Client: How can a binder grip a site made largely of exposed hydrophobic side chains on two helices, with polar and charged groups around the edge? The target is a D-Ala-D-Ala dipeptidase from Hymenobacter, and the binder is an 80-residue minibinder.

Target: MAAEPSAFSITTSAAEYRRYLLGNAEGEMLDVAKLIPGLVLDLRFATAQTLLGRPLYARARALLRRPVAEALQRVQATLSGWGLGLCLYDAYHPYSLTTELMCPPDKLVDPPWSHLPHTRGCAVGVGLIELASQRPLPLPTDFHEYQPATHSGYGQLPAHVLFNRSMLLAAMKQQGFANYPGEWWHYAHQRWADFSPLDISFEELG

Starting binder: EDDDFDEEFERLLEELRDLLEELKDDYKRIEDGDFDPDDDNYDAMIELFDDLAELLMELMEKYPDRKDAKAIFSFIFYIL

Modelled complex:
């Protein structure tokens, strides 16, 4: 393969992170469950429902950089006015965890740098729910299920599934998120390059 | 209230109606066997759903409390 992405600095020290915040308040990693109380959480990587068949963490939190968390809050607010909401499957991963998610070649898993926005606190895995029932709306596949329908350009789907995927796209795009074409659920905020990757435990991020 | 007639709202509704008619036509073509999986017609239909969704999100943002807009959204959601 030609050029790989250039080397980048990973913040591994909570002290370094906190020092960075002194001049860069937007870099704060926020707990979106606290910021967005009506947000439905289904953090699959804290369960056995992973590509590895086991939990990746015994205890996980949904953390995002401040502007990304606030953008997600605005998505939820708009959707909630019309009876819809987000289901959040994934958010921040420590960098070392992301390398474990890079599965063998026989899995439909993104290239290594596709998870960098997650390690920067700037990406989410999301689906749609009906707020009254808290039930997921039909989407092309389950979260982290890999088949042709997983790709965001796949069109041989029932009309309501196409509509739901397009509604998710429009809602996220309105607040500065872009979809990764390989995964209908995967969104990165446009500011992802403003923040460094982190390899700091959920517990030390506070 | 005066805001019951809103020229921009009416234009958005007309655009919405046009998109739904085009989608209906595309689904009739699928039923008649006129679609090929390798044909760019699937790409065009995805684009129509994306345009429909963007229009609905604009309506949600601009008219969050308008009852007739909510009724229209609920109807679209139901028929799809």

Consultant: It has to cover the greasy surface without stranding polar groups. All structures and effects here come from comparing computer predictions, not from measurements.

Client: Evaluate D50E+E54M+M57S+F73I, in the binder's second and third helices. D50 hydrogen-bonds to target S166, and E54 pairs with target K173. M57 rests on the target's T78, A170, A171 and Q174, and F73 on its W82 and L84.

Consultant: Predicted affinity decreases sharply. E50 and M54 trade polar bonds for packing on target L169 and A170. S57 only hydrogen-bonds to Q174, and I73 loses L84. Shrinking two hydrophobic residues and losing a salt bridge probably both hurt.

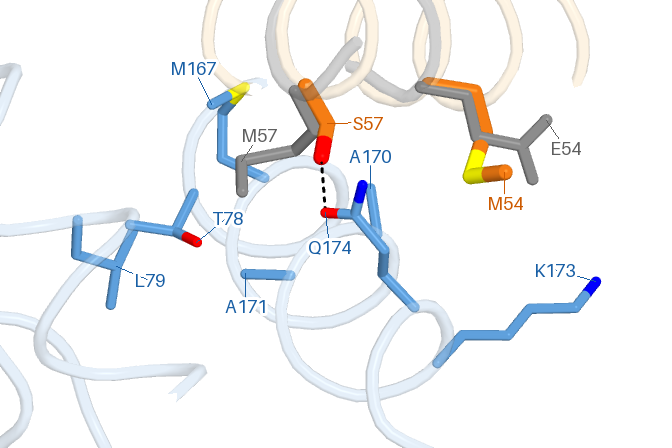
M57S and E54M near target T78, A170, K173 and Q174, with old side chains gray, new ones orange and target residues blue. Here and below, any dashes link polar atoms that lie close in one sampled model; some don't hold up in repeat predictions, and the text doesn't count them.

Client: Is M45L+A69T an improvement? M45 in helix 2 only grazes target L162, as A69 in helix 3 does target W82.

Consultant: No, modelled binding is about the same, so the baseline stays. Both new residues pack against those partners, but shifting contacts elsewhere may offset that.

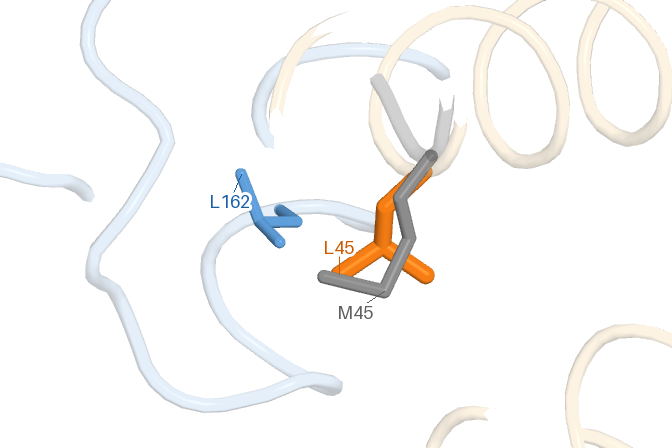
M45L beside target L162.

Client: Is binding preserved, improved or reduced by I46E+F49V+M57F+A69Y? In helix 2, I46 lies on target G155 and F49 on target A159, L162 and F163.

Consultant: Greatly reduced in the prediction, with no reliable docking arrangement to inspect. Added charge, lost aromatic packing or crowding could each be responsible.

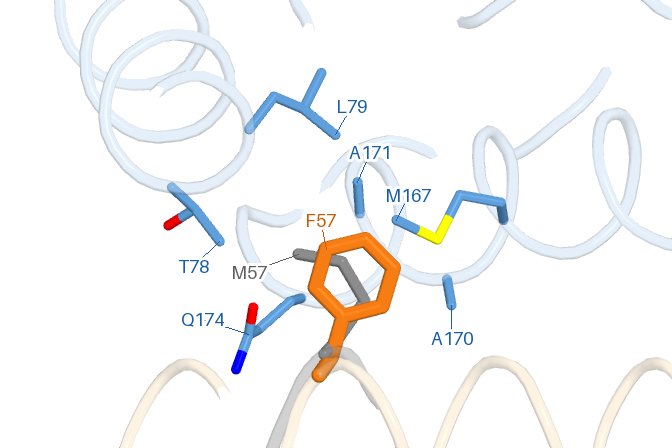
M57F near target T78, M167, A170 and Q174.

Client: Does binding rise after F49Q+K70Q? F49 covers that hydrophobic trio, and K70 in helix 3 leans on target W82.

Consultant: No, it is predicted to fall steeply. Q49 keeps only L162, Q70 hardly reaches the target, and binder Y42 and I46 lose contacts. A polar amide is probably a poor cover for this patch, though K70Q may contribute.

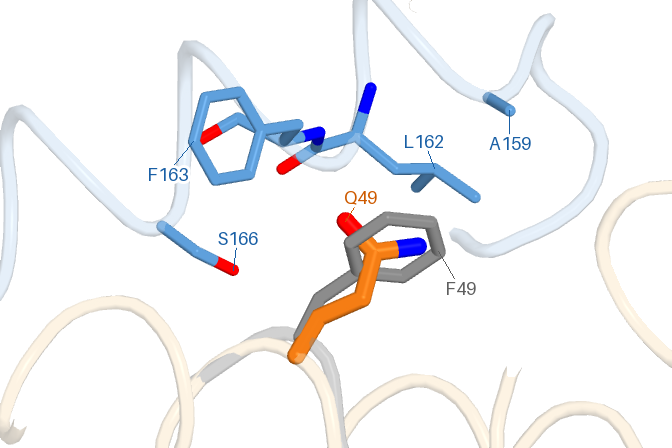
F49Q facing target A159, L162 and F163.

Client: Any penalty from Y42H+M60E+E61V+A69R? In helix 2, Y42 lies on target G155 and Q156, M60 sits on target W82, and E61 hydrogen-bonds to target Q174.

Consultant: Yes, a predicted penalty. H42 adds a hydrogen bond to the G155 backbone, E60 and R69 both pack on target G81 and W82, and V61 loses the Q174 bond. Partly burying charges beside tryptophan may cost more than the new contacts repay.

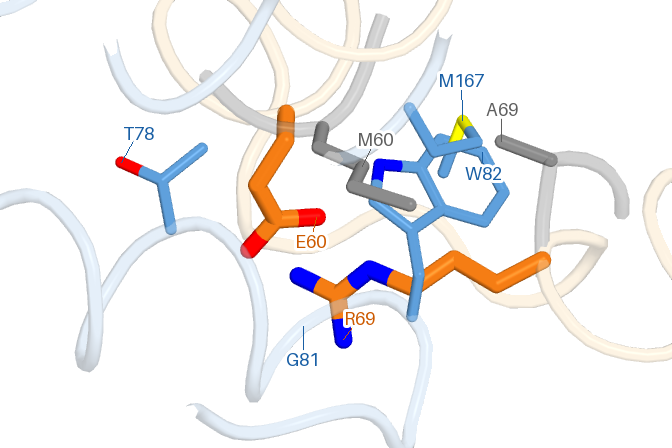
M60E and A69R around target T78, G81 and W82.

Client: Evaluate F77Y+L80F. F77 in helix 3 touches target L137 and F163, and the terminal L80 touches target H160 and F163.

Consultant: There is no discernible effect on predicted affinity. Y77 adds target L84 and F80 adds target A159. There seems to be room for both rings, but little reward.

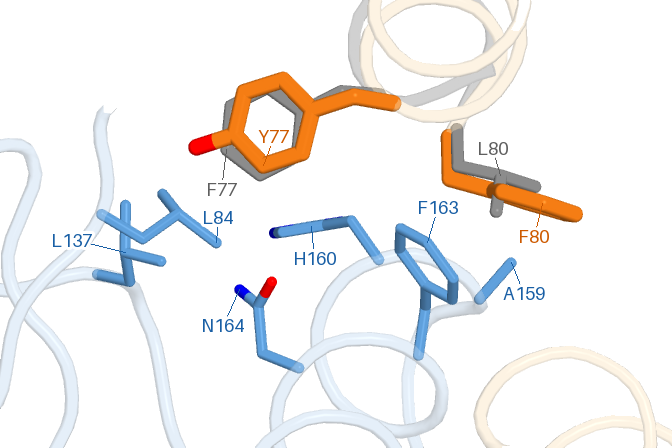
F77Y and L80F near target L84, L137, H160 and F163.

Client: Does K70L+F73A improve binding? Both original residues lie against target W82, and F73 also reaches L84.

Consultant: No, it is a predicted regression. L70 merely skims target G81, and A73 keeps only W82. Binder F77 shifts toward W82 and L84, suggesting a gap that it cannot fully repair.

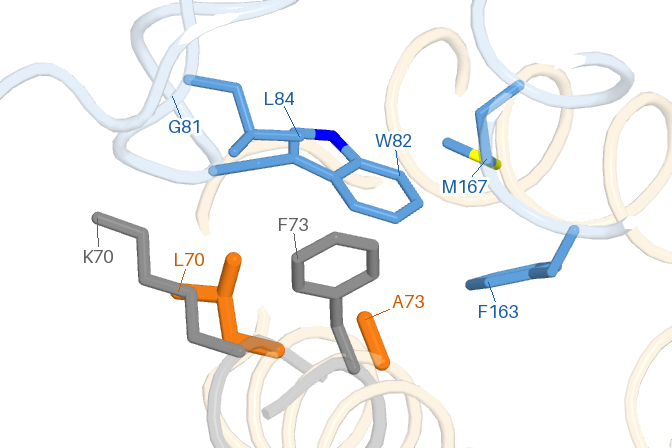
F73A and K70L near target G81, W82 and L84.

Client: What happens with Y42W+E54R? These replace the ring on target G155 and Q156 and the acid paired with target K173.

Consultant: Binding is predicted to be preserved. W42 keeps the same partners, while R54 gives up the salt bridge. That exposed ion pair therefore looks dispensable, unless the larger ring compensates.

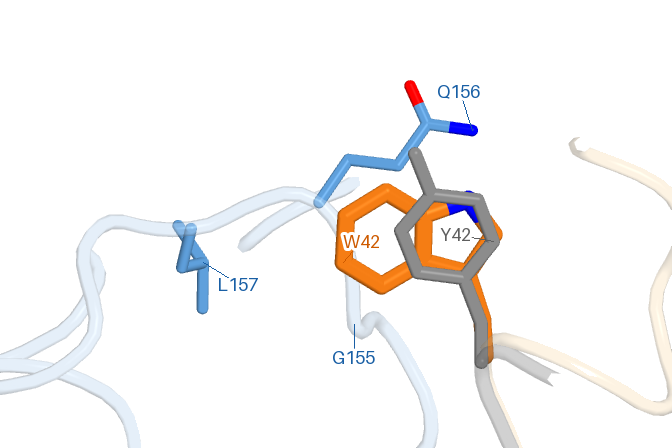
Y42W against target G155, Q156 and L157.

Client: Does binding rise with I46V+E58P? I46 packs on target G155, while E58, also in helix 2, just brushes target Q174.

Consultant: No, computed binding falls. V46 makes only glancing contacts, and P58 still brushes Q174. Valine may be too short, and proline, lacking a backbone NH, may disturb the helix.

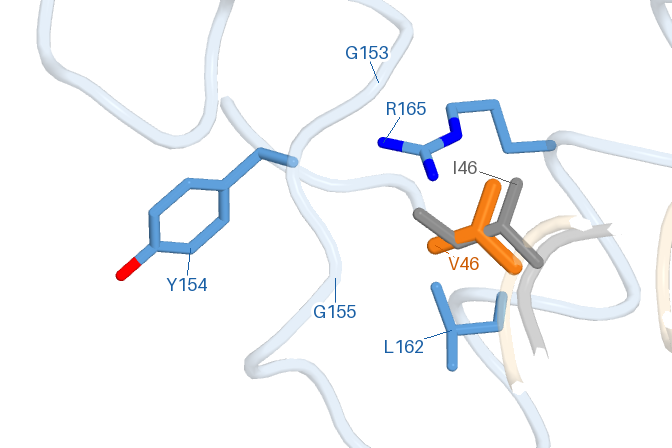
I46V near target G153, G155 and L162.

Client: Any penalty from A53L+K70S? A53, midway along helix 2, sits against target S166 and M167, and K70 against W82.

Consultant: Yes, a large predicted one, with no dependable bound structure. Leucine may not fit where the helices approach so closely, although the shortened residue 70 is another suspect.

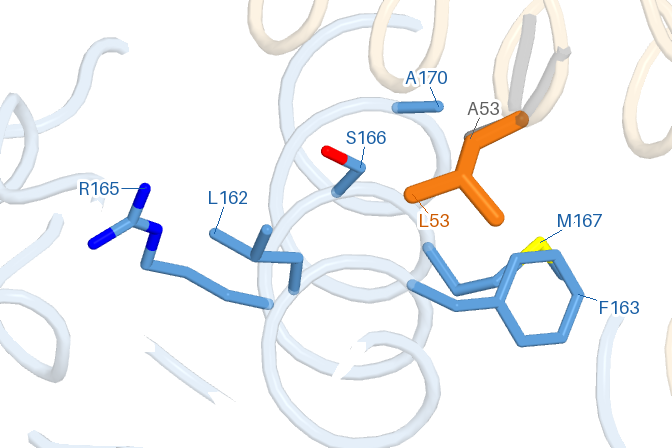
A53L overlaid on the baseline's pose, near target F163, S166 and M167.

Client: Evaluate D50N+L52E+E54Y+E61A. L52 in helix 2 touches target F163, and the three acids bond to target S166, K173 and Q174, respectively.

Consultant: Predicted affinity decreases. N50 still hydrogen-bonds to S166, but E52 leaves F163, and Y54 and A61 lose their polar links. Swapping a hydrophobic contact for a charge is a plausible cause.

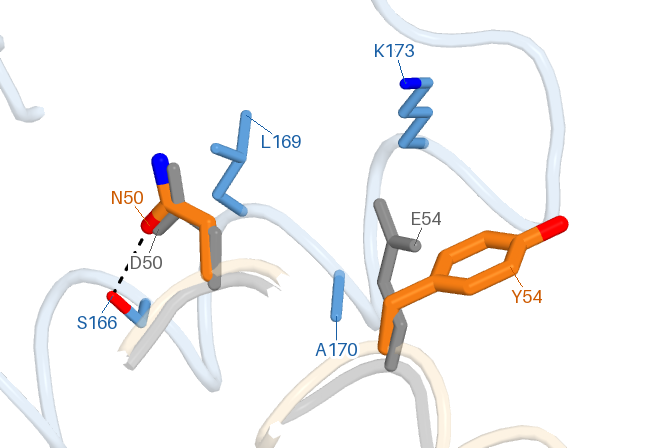
D50N and E54Y near target S166, A170 and K173.

Client: Is M45E+I46A+F77M+L80A an improvement? The originals graze target L162, cover G155, and flank F163 while reaching L137 and H160.

Consultant: No, it is a major predicted regression. E45 has no lasting contact, A46 loses G155, and M77 and A80 retain only F163. The likely problem is thinner packing at several places at once.

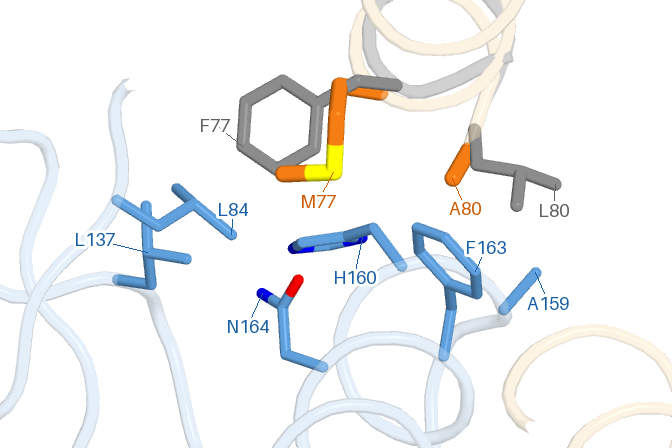
F77M and L80A near target L137, H160 and F163.

Client: How does I46A+A53S+E61N+L80E fare? The originals meet target G155, S166 and M167, Q174, and H160 and F163, in that order.

Consultant: Modelled binding is reduced. S53 adds a hydrogen bond to the M167 backbone and N61 keeps the Q174 bond, but A46 hardly touches anything and E80 disengages. Lost hydrophobic coverage probably outweighs the extra bond.

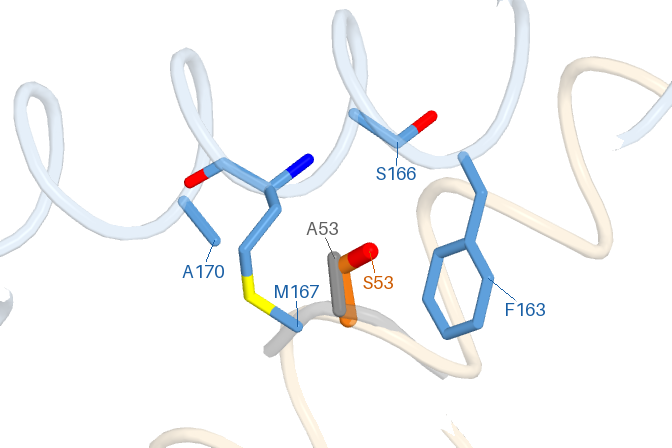
A53S beside target S166 and M167.

Client: Does binding rise after L20M+F77R? L20 in helix 1 has no persistent target contact, and F77 packs on target L137 and F163.

Consultant: Yes, it is predicted to rise, and this becomes the baseline. R77 forms a salt bridge with target E130, and the backbone of binder P64 hydrogen-bonds to target W82. Arginine's reach to an acid beside the hydrophobic patch is a likely explanation, though M20, still away from the target, could act through the fold.

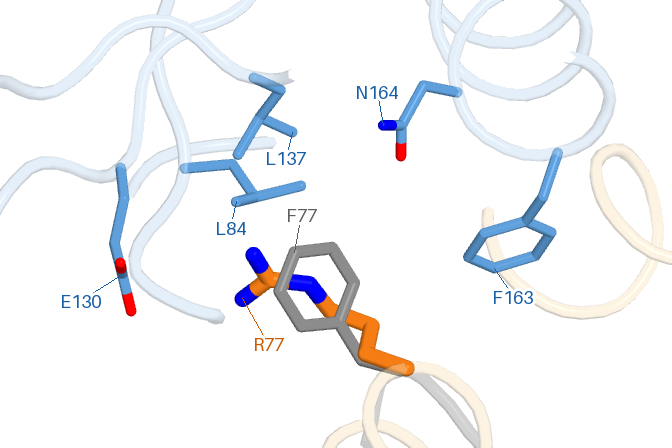
F77R near target E130, L137 and F163.

Client: On that baseline, any penalty from M45L+L56F+E61V+L80F? M45 has no stable contact, L56 in helix 2 packs on target F163 and M167, E61 bonds to target Q174, and L80 touches target H160 and F163.

Consultant: None; the prediction is a bonus, and these mutations are kept. L45 packs on target L162, F56 keeps both partners, and F80 adds target A159, while V61 loses the hydrogen bond. Fuller packing around F163 probably helps. L56F is the only newcomer, but no design isolates it.

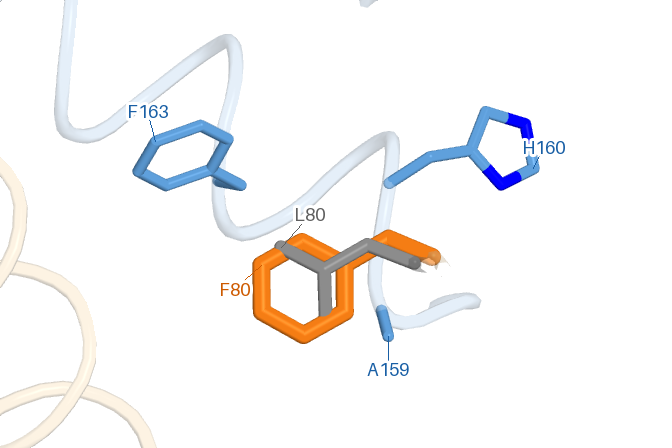
L80F against target A159, H160 and F163.

Client: Which design is best overall, and what does this target want?

Consultant: That last one, L20M+M45L+L56F+E61V+F77R+L80F, is predicted to bind far better than the start, with a confidently modelled interface.

Final binder: EDDDFDEEFERLLEELRDLMEELKDDYKRIEDGDFDPDDDNYDALIELFDDLAELFMELMVKYPDRKDAKAIFSFIRYIF

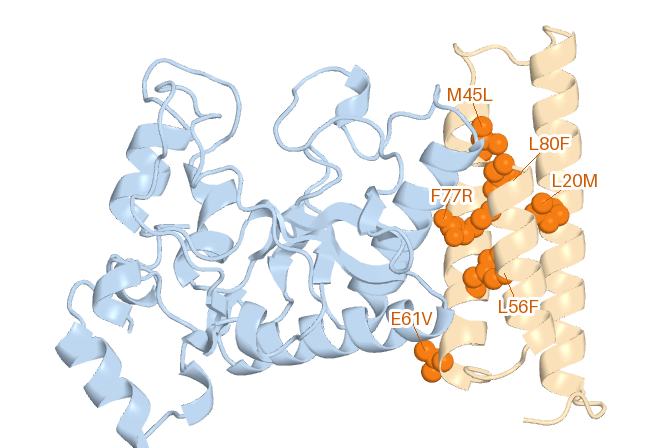
The final complex, with the target pale blue, the binder pale orange and the mutated side chains as orange spheres.

Consultant: The predictions favor hydrophobic coverage of two target landmarks. Around F163 and its neighbors, that means binder F49, L52, F56, I76 and F80. Around W82, it means M60, F73 and the long chain of K70. They also favor keeping I46 on the target's glycine-containing loop, a small residue at 53, and M57 spanning the two target helices.

Arginine suits binder position 77, though the final model shows it packing on F163 and leaves the E130 salt bridge uncertain. The polar links from binder 54 and 61 look negotiable. Avoid shrinking the hydrophobic anchors, putting acids against the greasy surface, crowding position 53 or placing proline in helix 2. Because mutations always came in groups, each single-position preference remains an inference.